Side-chain swaps in a nanobody against a phage tail protein

Target, a phage tail protein: MAQSTILAAGVTAATSTDIDINNSQTVNVGIFGADGARLPRNVSFLIVMDTPDAPIPIAQIGLMSPVINLSGPGTFRVIRPAYTGAAFGVFLDGHG

Starting nanobody, numbered sequentially along its chain: QVQLVEYGGGSVQAGGYLRLSCVASGSISIFNGAGWYRQAPGKERELVASILSRDFIYYADSVKGRFTISRDNAKNTVYLQMNSLKPEDTAVYYCAAVSNTPGYKFYWGQGTQVTVSS

Predicted complex (target, then binder):
Amino acid sequence: MAQSTILAAGVTAATSTDIDINNSQTVNVGIFGADGARLPRNVSFLIVMDTPDAPIPIAQIGLMSPVINLSGPGTFRVIRPAYTGAAFGVFLDGHG
Amino acid sequence: QVQLVEYGGGSVQAGGYLRLSCVASGSISIFNGAGWYRQAPGKERELVASILSRDFIYYADSVKGRFTISRDNAKNTVYLQMNSLKPEDTAVYYCAAVSNTPGYKFYWGQGTQVTVSS
């Protein structure tokens, strides 16, 4: 089980690398920033899941919910909006 | 039978407004998540706005400040108020819902046409 960065810290609009969860496995997805930094309250990163037609939002992470648990199966990714403030990235922490 | 049905599409002049609604029936619930998508001819279907549990709302940059998503959980209905409409908003608008059952399941409506003429 290893933690990895799937979106580098920043403030620009960006999309993470894919989170592929097979079977009933789970992973933790969360935001990270410099010590003491806080994401603005009005900023959230969106978690989407792929479908045959379009990605669909299923959750979001931000100041009030900085980490969530995702359960498979599915392909997911995190979308950061552009914003002003401290830079935040996204980490993935789960087991294979 | 489980369905999402969109209402409120139509033709309008640029600068005008429309209000879309999406009614979920059967066992579909909009509480865990619902959203509006659009697809213009020759383009990929794109997310316009979504509303998740605890009223977490997302808007595409192209519609921020002009469109407002809301819902009525008692009526199992999600809405999209579309103001200051532009010709580039012309598309088929789809409602979608996500259930939090074993695995995430998703449902799509059949779509409603929105046409904005200059």
């Amino acid at each position: 089980m290893a933690q990895s960065t799937i979106l580098a810290a920043g403030v620009t609009a960006a999309t993470s690398t894919d989170i592929d969860i097979n079977n009933s496995q789970t992973v933790n997805v969360g935001i990270f920033g410099a010590d003491g930094a806080r994401l603005p309250r009005n900023v959230s990163f969106l978690i989407v899941m792929d479908t045959p037609d379009a990605p669909i939002p299923i959750a979001q992470i931000g100041l009030m919910s900085p980490v969530i648990n995702l359960s498979g199966p599915g392909t997911f990714r995190v979308i950061r909006p552009a914003y002003t403030g401290a830079a935040f990235g996204v980490f993935l922490d789960g087991h294979g | 039978q489980v369905q999402l049905v969109e209402y409120g599409g139509g033709s309008v002049q640029a600068g005008g407004y429309l209000r879309l609604s999406c009614v979920a029936s059967g066992s579909i619930s909009i509480f865990n998540g619902a959203g509006w998508y659009r697809q213009a001819p020759g383009k990929e279907r794109e997310l316009v706005a979504s509303i998740l549990s605890r009223d977490f709302i997302y808007y595409a940059d192209s519609v921020k400040g002009r469109f407002t998503i809301s819902r009525d959980n008692a009526k199992n209905t999600v809405y999209l108020q579309m103001n200051s409409l532009k010709p580039e908003d012309t598309a088929v608008y789809y409602c979608a819902a996500v259930s939090n059952t074993p695995g995430y399941k998703f449902y799509w409506g059949q779509g409603t046409q929105v046409t904005v003429s200059s």

All structures and binding outcomes here are computational predictions, and none has been measured.

Variant 1. The swaps Y104Q and F106G, both in the nanobody's CDR3, are computed to be unfavorable relative to the start. Y104 originally rests against target M49, I58 and F76, and F106 against target T51, P52 and I56. The variant has no reliable pose, but removing both rings plausibly leaves this largely nonpolar surface poorly covered. The start remains the working design.

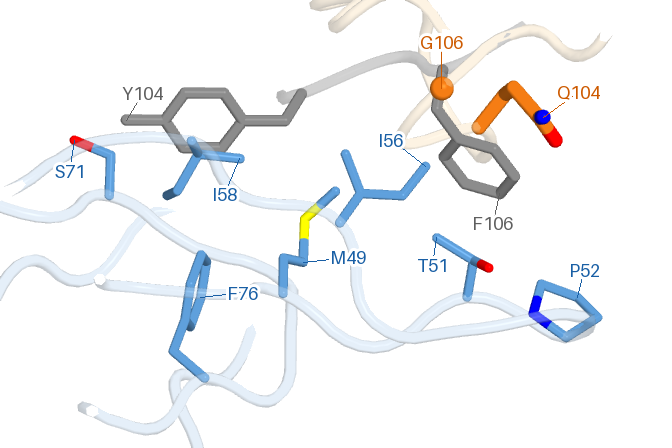
Y104Q and F106G laid onto the starting pose near target M49, T51, I56, I58 and F76, with old side chains gray, new ones orange and target residues blue. Here and below, any dashes link polar atoms that lie close in one sampled model; a bond that most other predictions lack is treated as absent in the text.

Variant 2. With F56Y in CDR2 and Y104R and F106W in CDR3, predicted binding is weaker. Before the swaps, F56 touches target Q60. The new contacts are uncertain, although a charged arginine would seem a poor partner for the hydrophobic target residues around Y104.

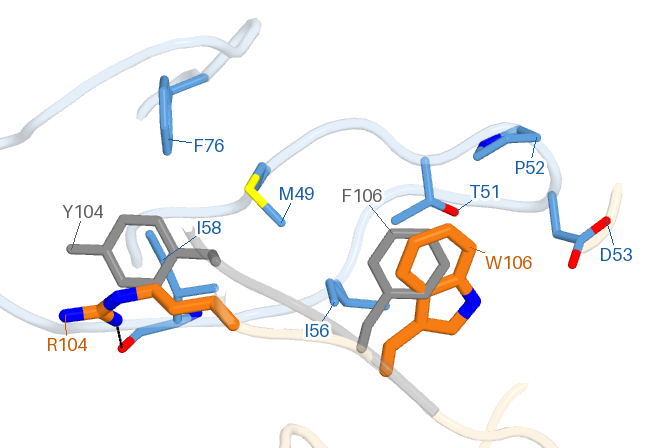
F106W and Y104R near target M49, T51, I56, I58 and F76.

Variant 3. Pairing S50F in CDR2 with F106V sends computed binding sharply up. Serine 50 touches only target P57, whereas phenylalanine also reaches the neighboring I56. Valine 106 keeps target T51 and I56 but gives up P52, and framework W108 loses target I56. Fuller nonpolar coverage of this target strand may explain the gain, though neither swap is tested alone. Both enter the working design.

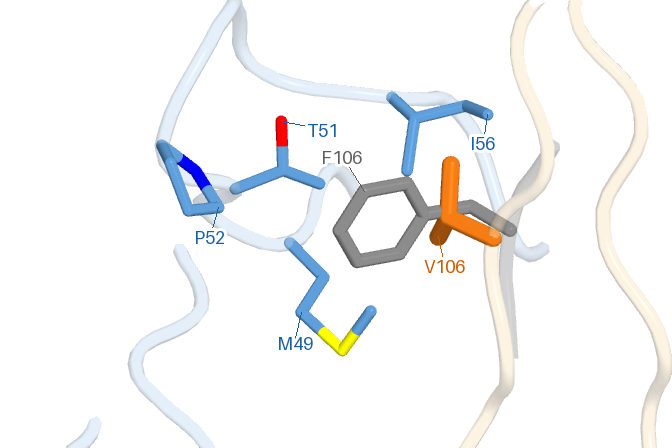
F106V beside target M49, T51, P52 and I56.

Variant 4. The combination of F56V, Y104F and V106M underperforms the working design by a wide margin in silico. By now F56 spreads across target S44, L46 and Q60, a span that valine is unlikely to match. Position 104 keeps its ring but loses its hydroxyl. Without a dependable model of the complex, the cause stays open.

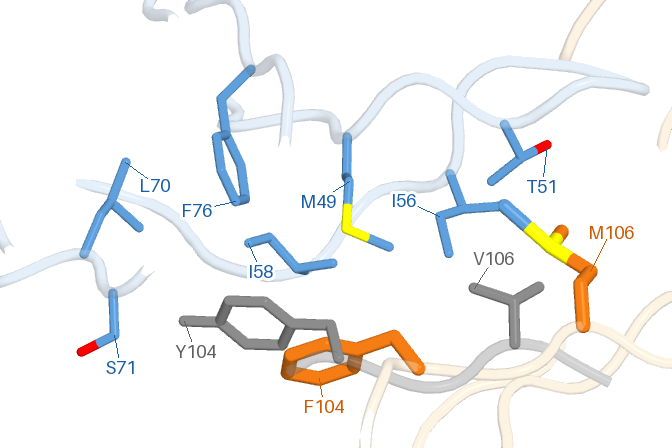
Y104F and V106M among target M49, T51, I56, I58 and F76.

Variant 5. F56M together with A96I in CDR3 is predicted to be deleterious. Methionine holds target Q60 but lets go of S44 and L46. Isoleucine 96 presses on target I56, which alanine only grazed, and W108 regains that residue too. Meanwhile F50 loses target I56 and V106 loses target T51, so the added bulk may be displacing existing contacts.

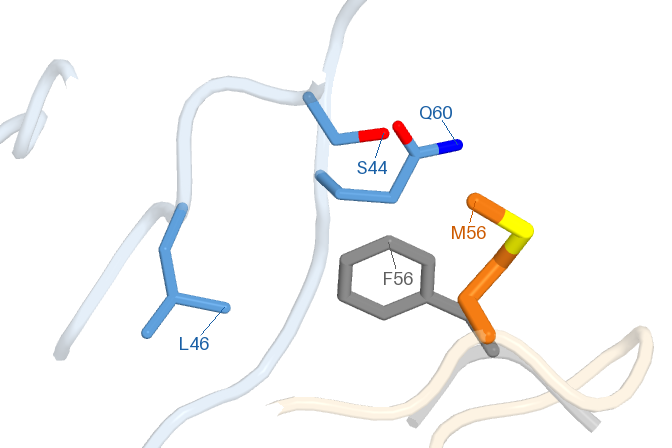
F56M with target S44, L46 and Q60.

Variant 6. Predicted binding is stronger with R54N and Y58V in CDR2 plus P102G in CDR3. Asparagine 54 brushes target Q60, where arginine had no stable contact, and valine 58 meets target L46 as tyrosine did. Position 102 has no consistent partner before or after, while W108 picks up target I56. These small shifts do not clearly explain the gain. All three swaps are carried forward.

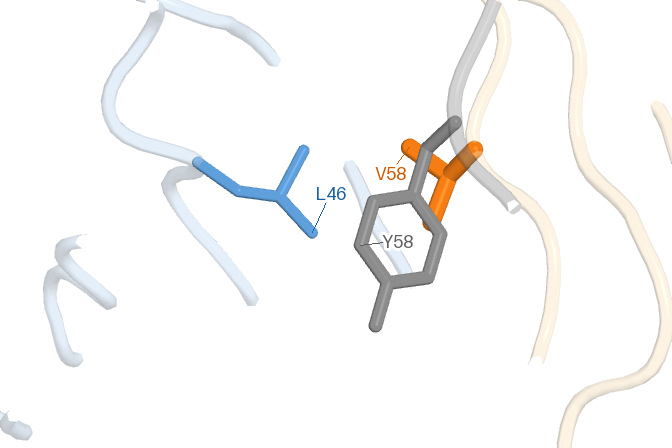
Y58V next to target L46.

Variant 7. Y104V and V106A shrink two CDR3 side chains, and computed binding goes down. Valine 104 still touches target M49, I58 and F76, while alanine 106 keeps target I56 but loses T51. Framework R45 gains a salt bridge to target D53 and V98 reaches target I56 and I58, but W108 loses both target I56 and its hydrogen bond to D53. The new contacts apparently do not make up for the losses.

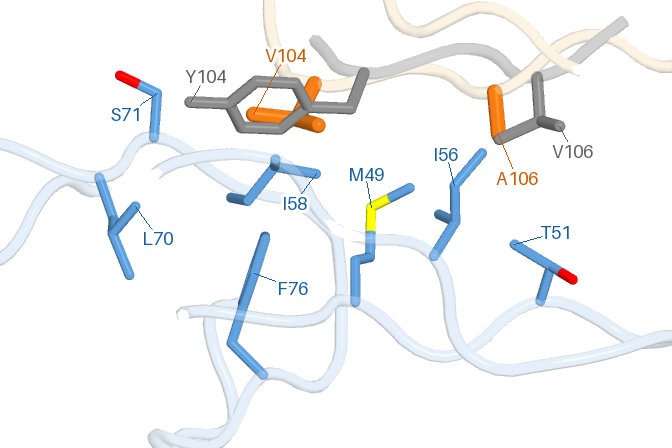
Y104V and V106A near target M49, T51, I56, I58 and F76.

Variant 8. L52A and V58L in CDR2, combined with Y104G, are computed to be strongly unfavorable. In the working design, L52 lies along target P57, I58, A59 and Q60. The variant cannot be placed with confidence, but alanine and glycine remove most of the nonpolar bulk from two contact sites, a likely reason for the drop.

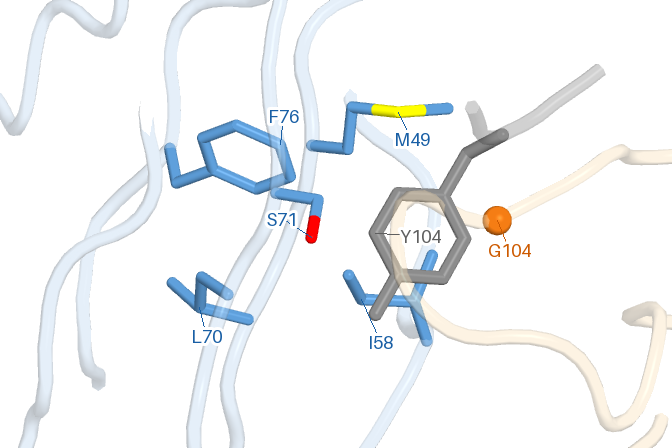
Y104G with target M49, I58, L70, S71 and F76.

Variant 9. A design carrying A34M in CDR1, D55G in CDR2 and N100Y in CDR3 outperforms the working design in silico. Asparagine 100 had no lasting contact, whereas tyrosine leans on target S71 and hydrogen-bonds to the backbone of G72, where a strand runs into a loop. V98 also gains target I56. Positions 34 and 55 make no steady contact either way, so the tyrosine's reach is a plausible explanation, though it is not isolated. The working design takes all three swaps.

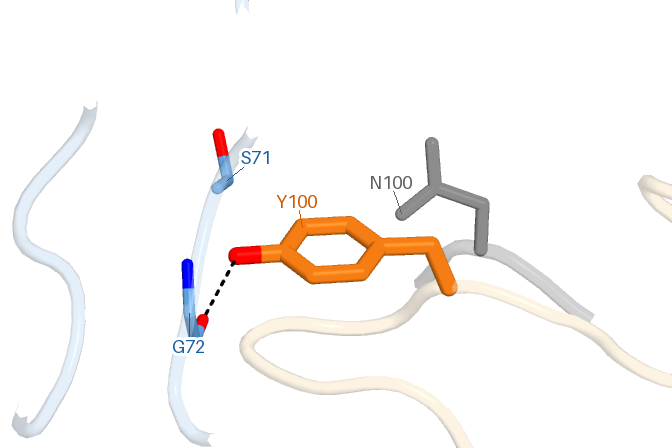
N100Y beside target S71 and G72.

Variant 10. With F50I, F56N and Y104I, predicted binding is much weaker. The three rings being replaced cover different parts of the target: I56 and P57, the group of S44, L46 and Q60, and the patch around M49. Losing these broad surfaces together is probably costly, but where the replacements sit is uncertain.

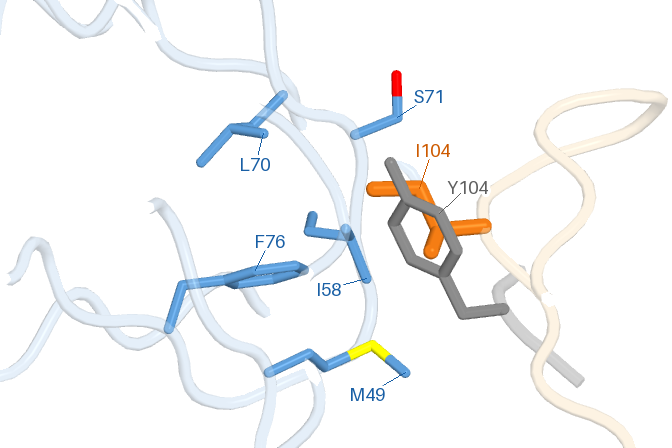
Y104I near target M49, I58 and F76.

Variant 11. F50L, L52I and Y104L are predicted to be highly deleterious. The original side chains together line the target strand from I56 to Q60, and no trustworthy pose emerges for their replacements. All three new residues are hydrophobic, which suggests that this surface needs particular shapes as well as nonpolar character.

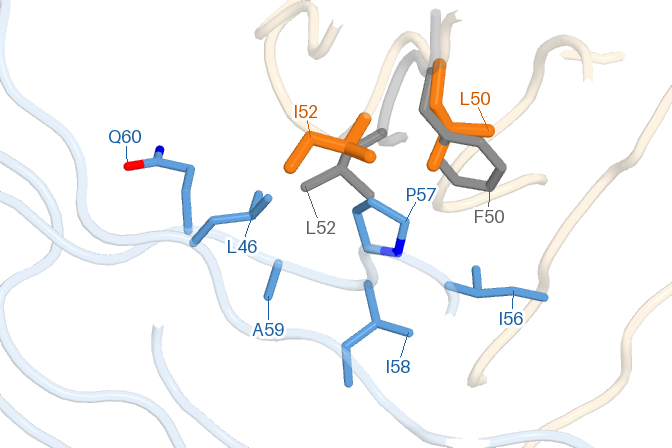
L52I and F50L along target I56, P57, I58, A59 and Q60.

Variant 12. Computed binding goes down steeply under the swaps F56S, Y100H and Y104T.

Serine and threonine are small and polar, unlike the rings that cover target L46 and M49. Histidine is shorter than tyrosine and might miss the backbone of target G72. These remain inferences, since the variant's placement is unreliable.

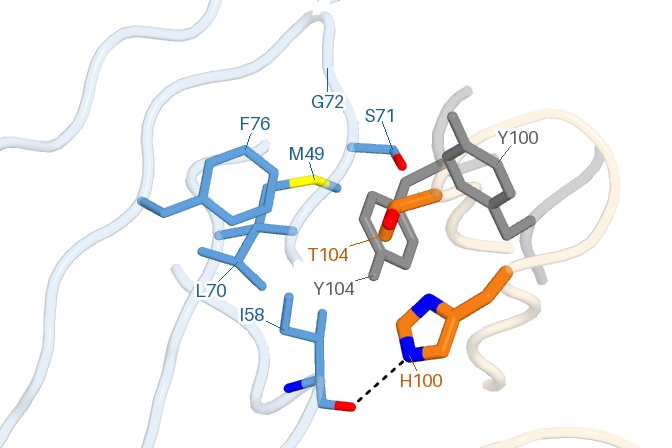
Y104T and Y100H with target M49, I58, S71, G72 and F76.

Variant 13. F50N and F56P, both in CDR2, are computed to be very unfavorable. Asparagine 50 keeps target P57 but loses I56, and proline 56 keeps target Q60 but loses S44 and L46. Framework Y37 also loses its hydrogen bond to the backbone of target P55. Each phenylalanine seems to bridge residues that the smaller side chain cannot span.

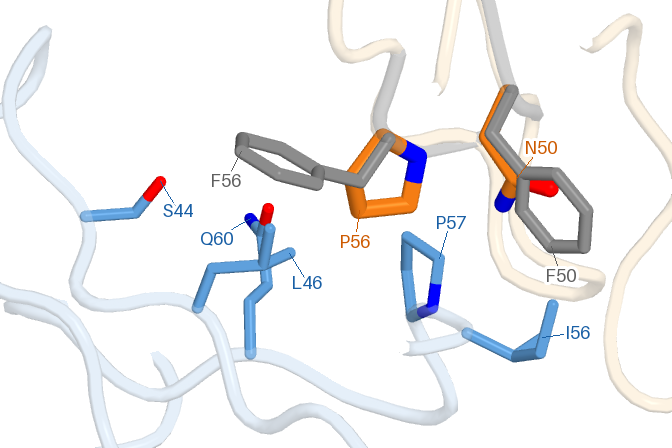
F56P and F50N near target S44, L46, I56, P57 and Q60.

Variant 14. Combining N32L in CDR1 with F50S and V106Y gives weaker predicted binding. Back at serine, position 50 loses target I56, and the Y37 hydrogen bond again disappears. Tyrosine 106 adds target T51 and P52, while target I58 gains a contact from V98 and a faint one from leucine 32. As in variant 3, a ring at 50 with valine at 106 appears preferable to serine at 50 with a ring at 106.

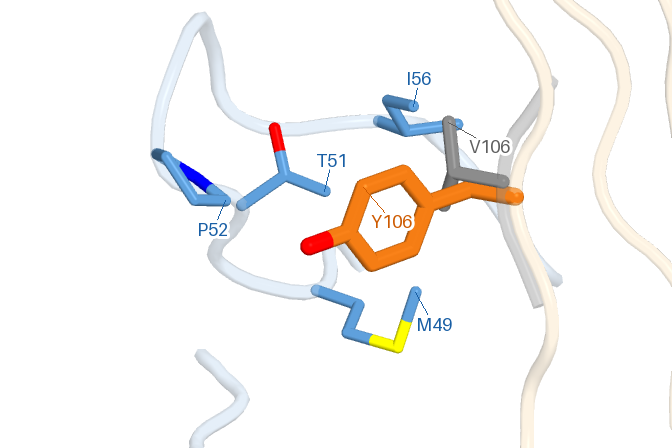
V106Y beside target M49, T51, P52 and I56.

Variant 15. The set F56A, G102M and Y104H greatly underperforms in silico. Alanine 56 retains only target Q60, methionine 102 loses glycine's light touch on target G72 and P73, and histidine 104 keeps target M49 and F76 but not I58. Y100 leaves target S71 and G72 to contact I58 and hydrogen-bond to its backbone, and L52 loses target P57. The shifted tyrosine apparently cannot offset the thinner packing.

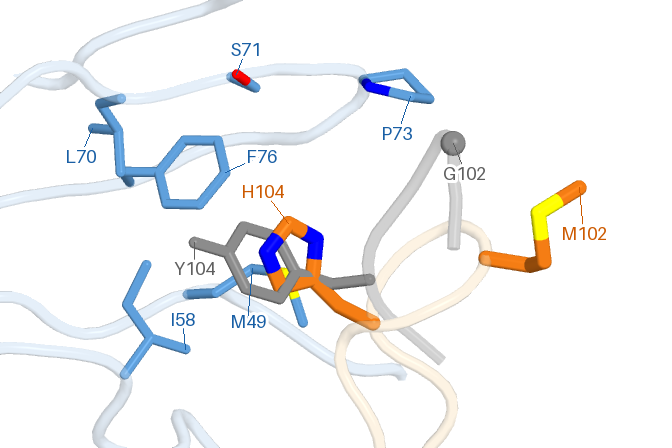
Y104H and G102M among target M49, I58, P73 and F76.

Variant 16. After F50I and L52S, computed binding goes far down. Isoleucine 50 reaches only target P57, and serine 52 keeps none of leucine's contacts from target P57 to Q60. F56 trades target S44 for A59, R45 slips off target D53, and Y100 no longer rests on target S71. Reduced coverage of the central strand probably loosens the wider interface.

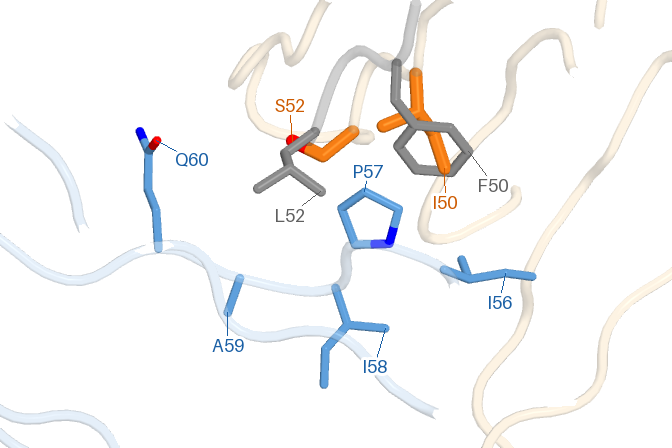
L52S and F50I along target I56, P57, I58, A59 and Q60.

The best design overall is variant 9, which carries A34M, S50F, R54N, D55G, Y58V, N100Y, P102G and F106V. Its predicted binding is much stronger than that of the start, and its interface is modelled with confidence.

Final nanobody: QVQLVEYGGGSVQAGGYLRLSCVASGSISIFNGMGWYRQAPGKERELVAFILSNGFIVYADSVKGRFTISRDNAKNTVYLQMNSLKPEDTAVYYCAAVSYTGGYKVYWGQGTQVTVSS

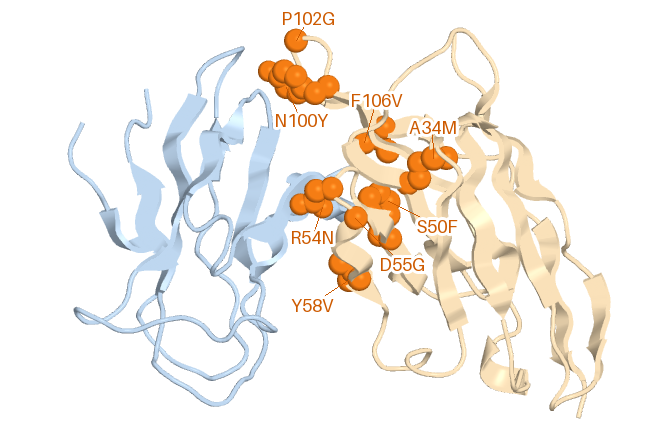
The whole final complex, with the target pale blue, the nanobody pale orange and side chains that differ from the start as orange spheres.

The predictions favor broad, well-fitted nonpolar coverage of the target strand from I56 to Q60 and its neighbors. In CDR2, that means phenylalanine at 50 over target I56 and P57, leucine at 52 along the strand, and phenylalanine at 56 across target S44, L46 and Q60. In CDR3, they favor tyrosine at 104 against target M49, I58 and F76, and tyrosine at 100 reaching target S71 and the G72 backbone. Valine suffices at nanobody positions 58 and 106. The framework, never varied here, adds hydrogen bonds from Y37 to the target P55 backbone and from W108 to target D53.

The predictions argue against replacing nanobody F50, L52, F56 or Y104, whether with small, polar or other hydrophobic residues. Every variant that does so has weaker computed binding, although the swaps always come in groups, so the cost of each one remains an inference.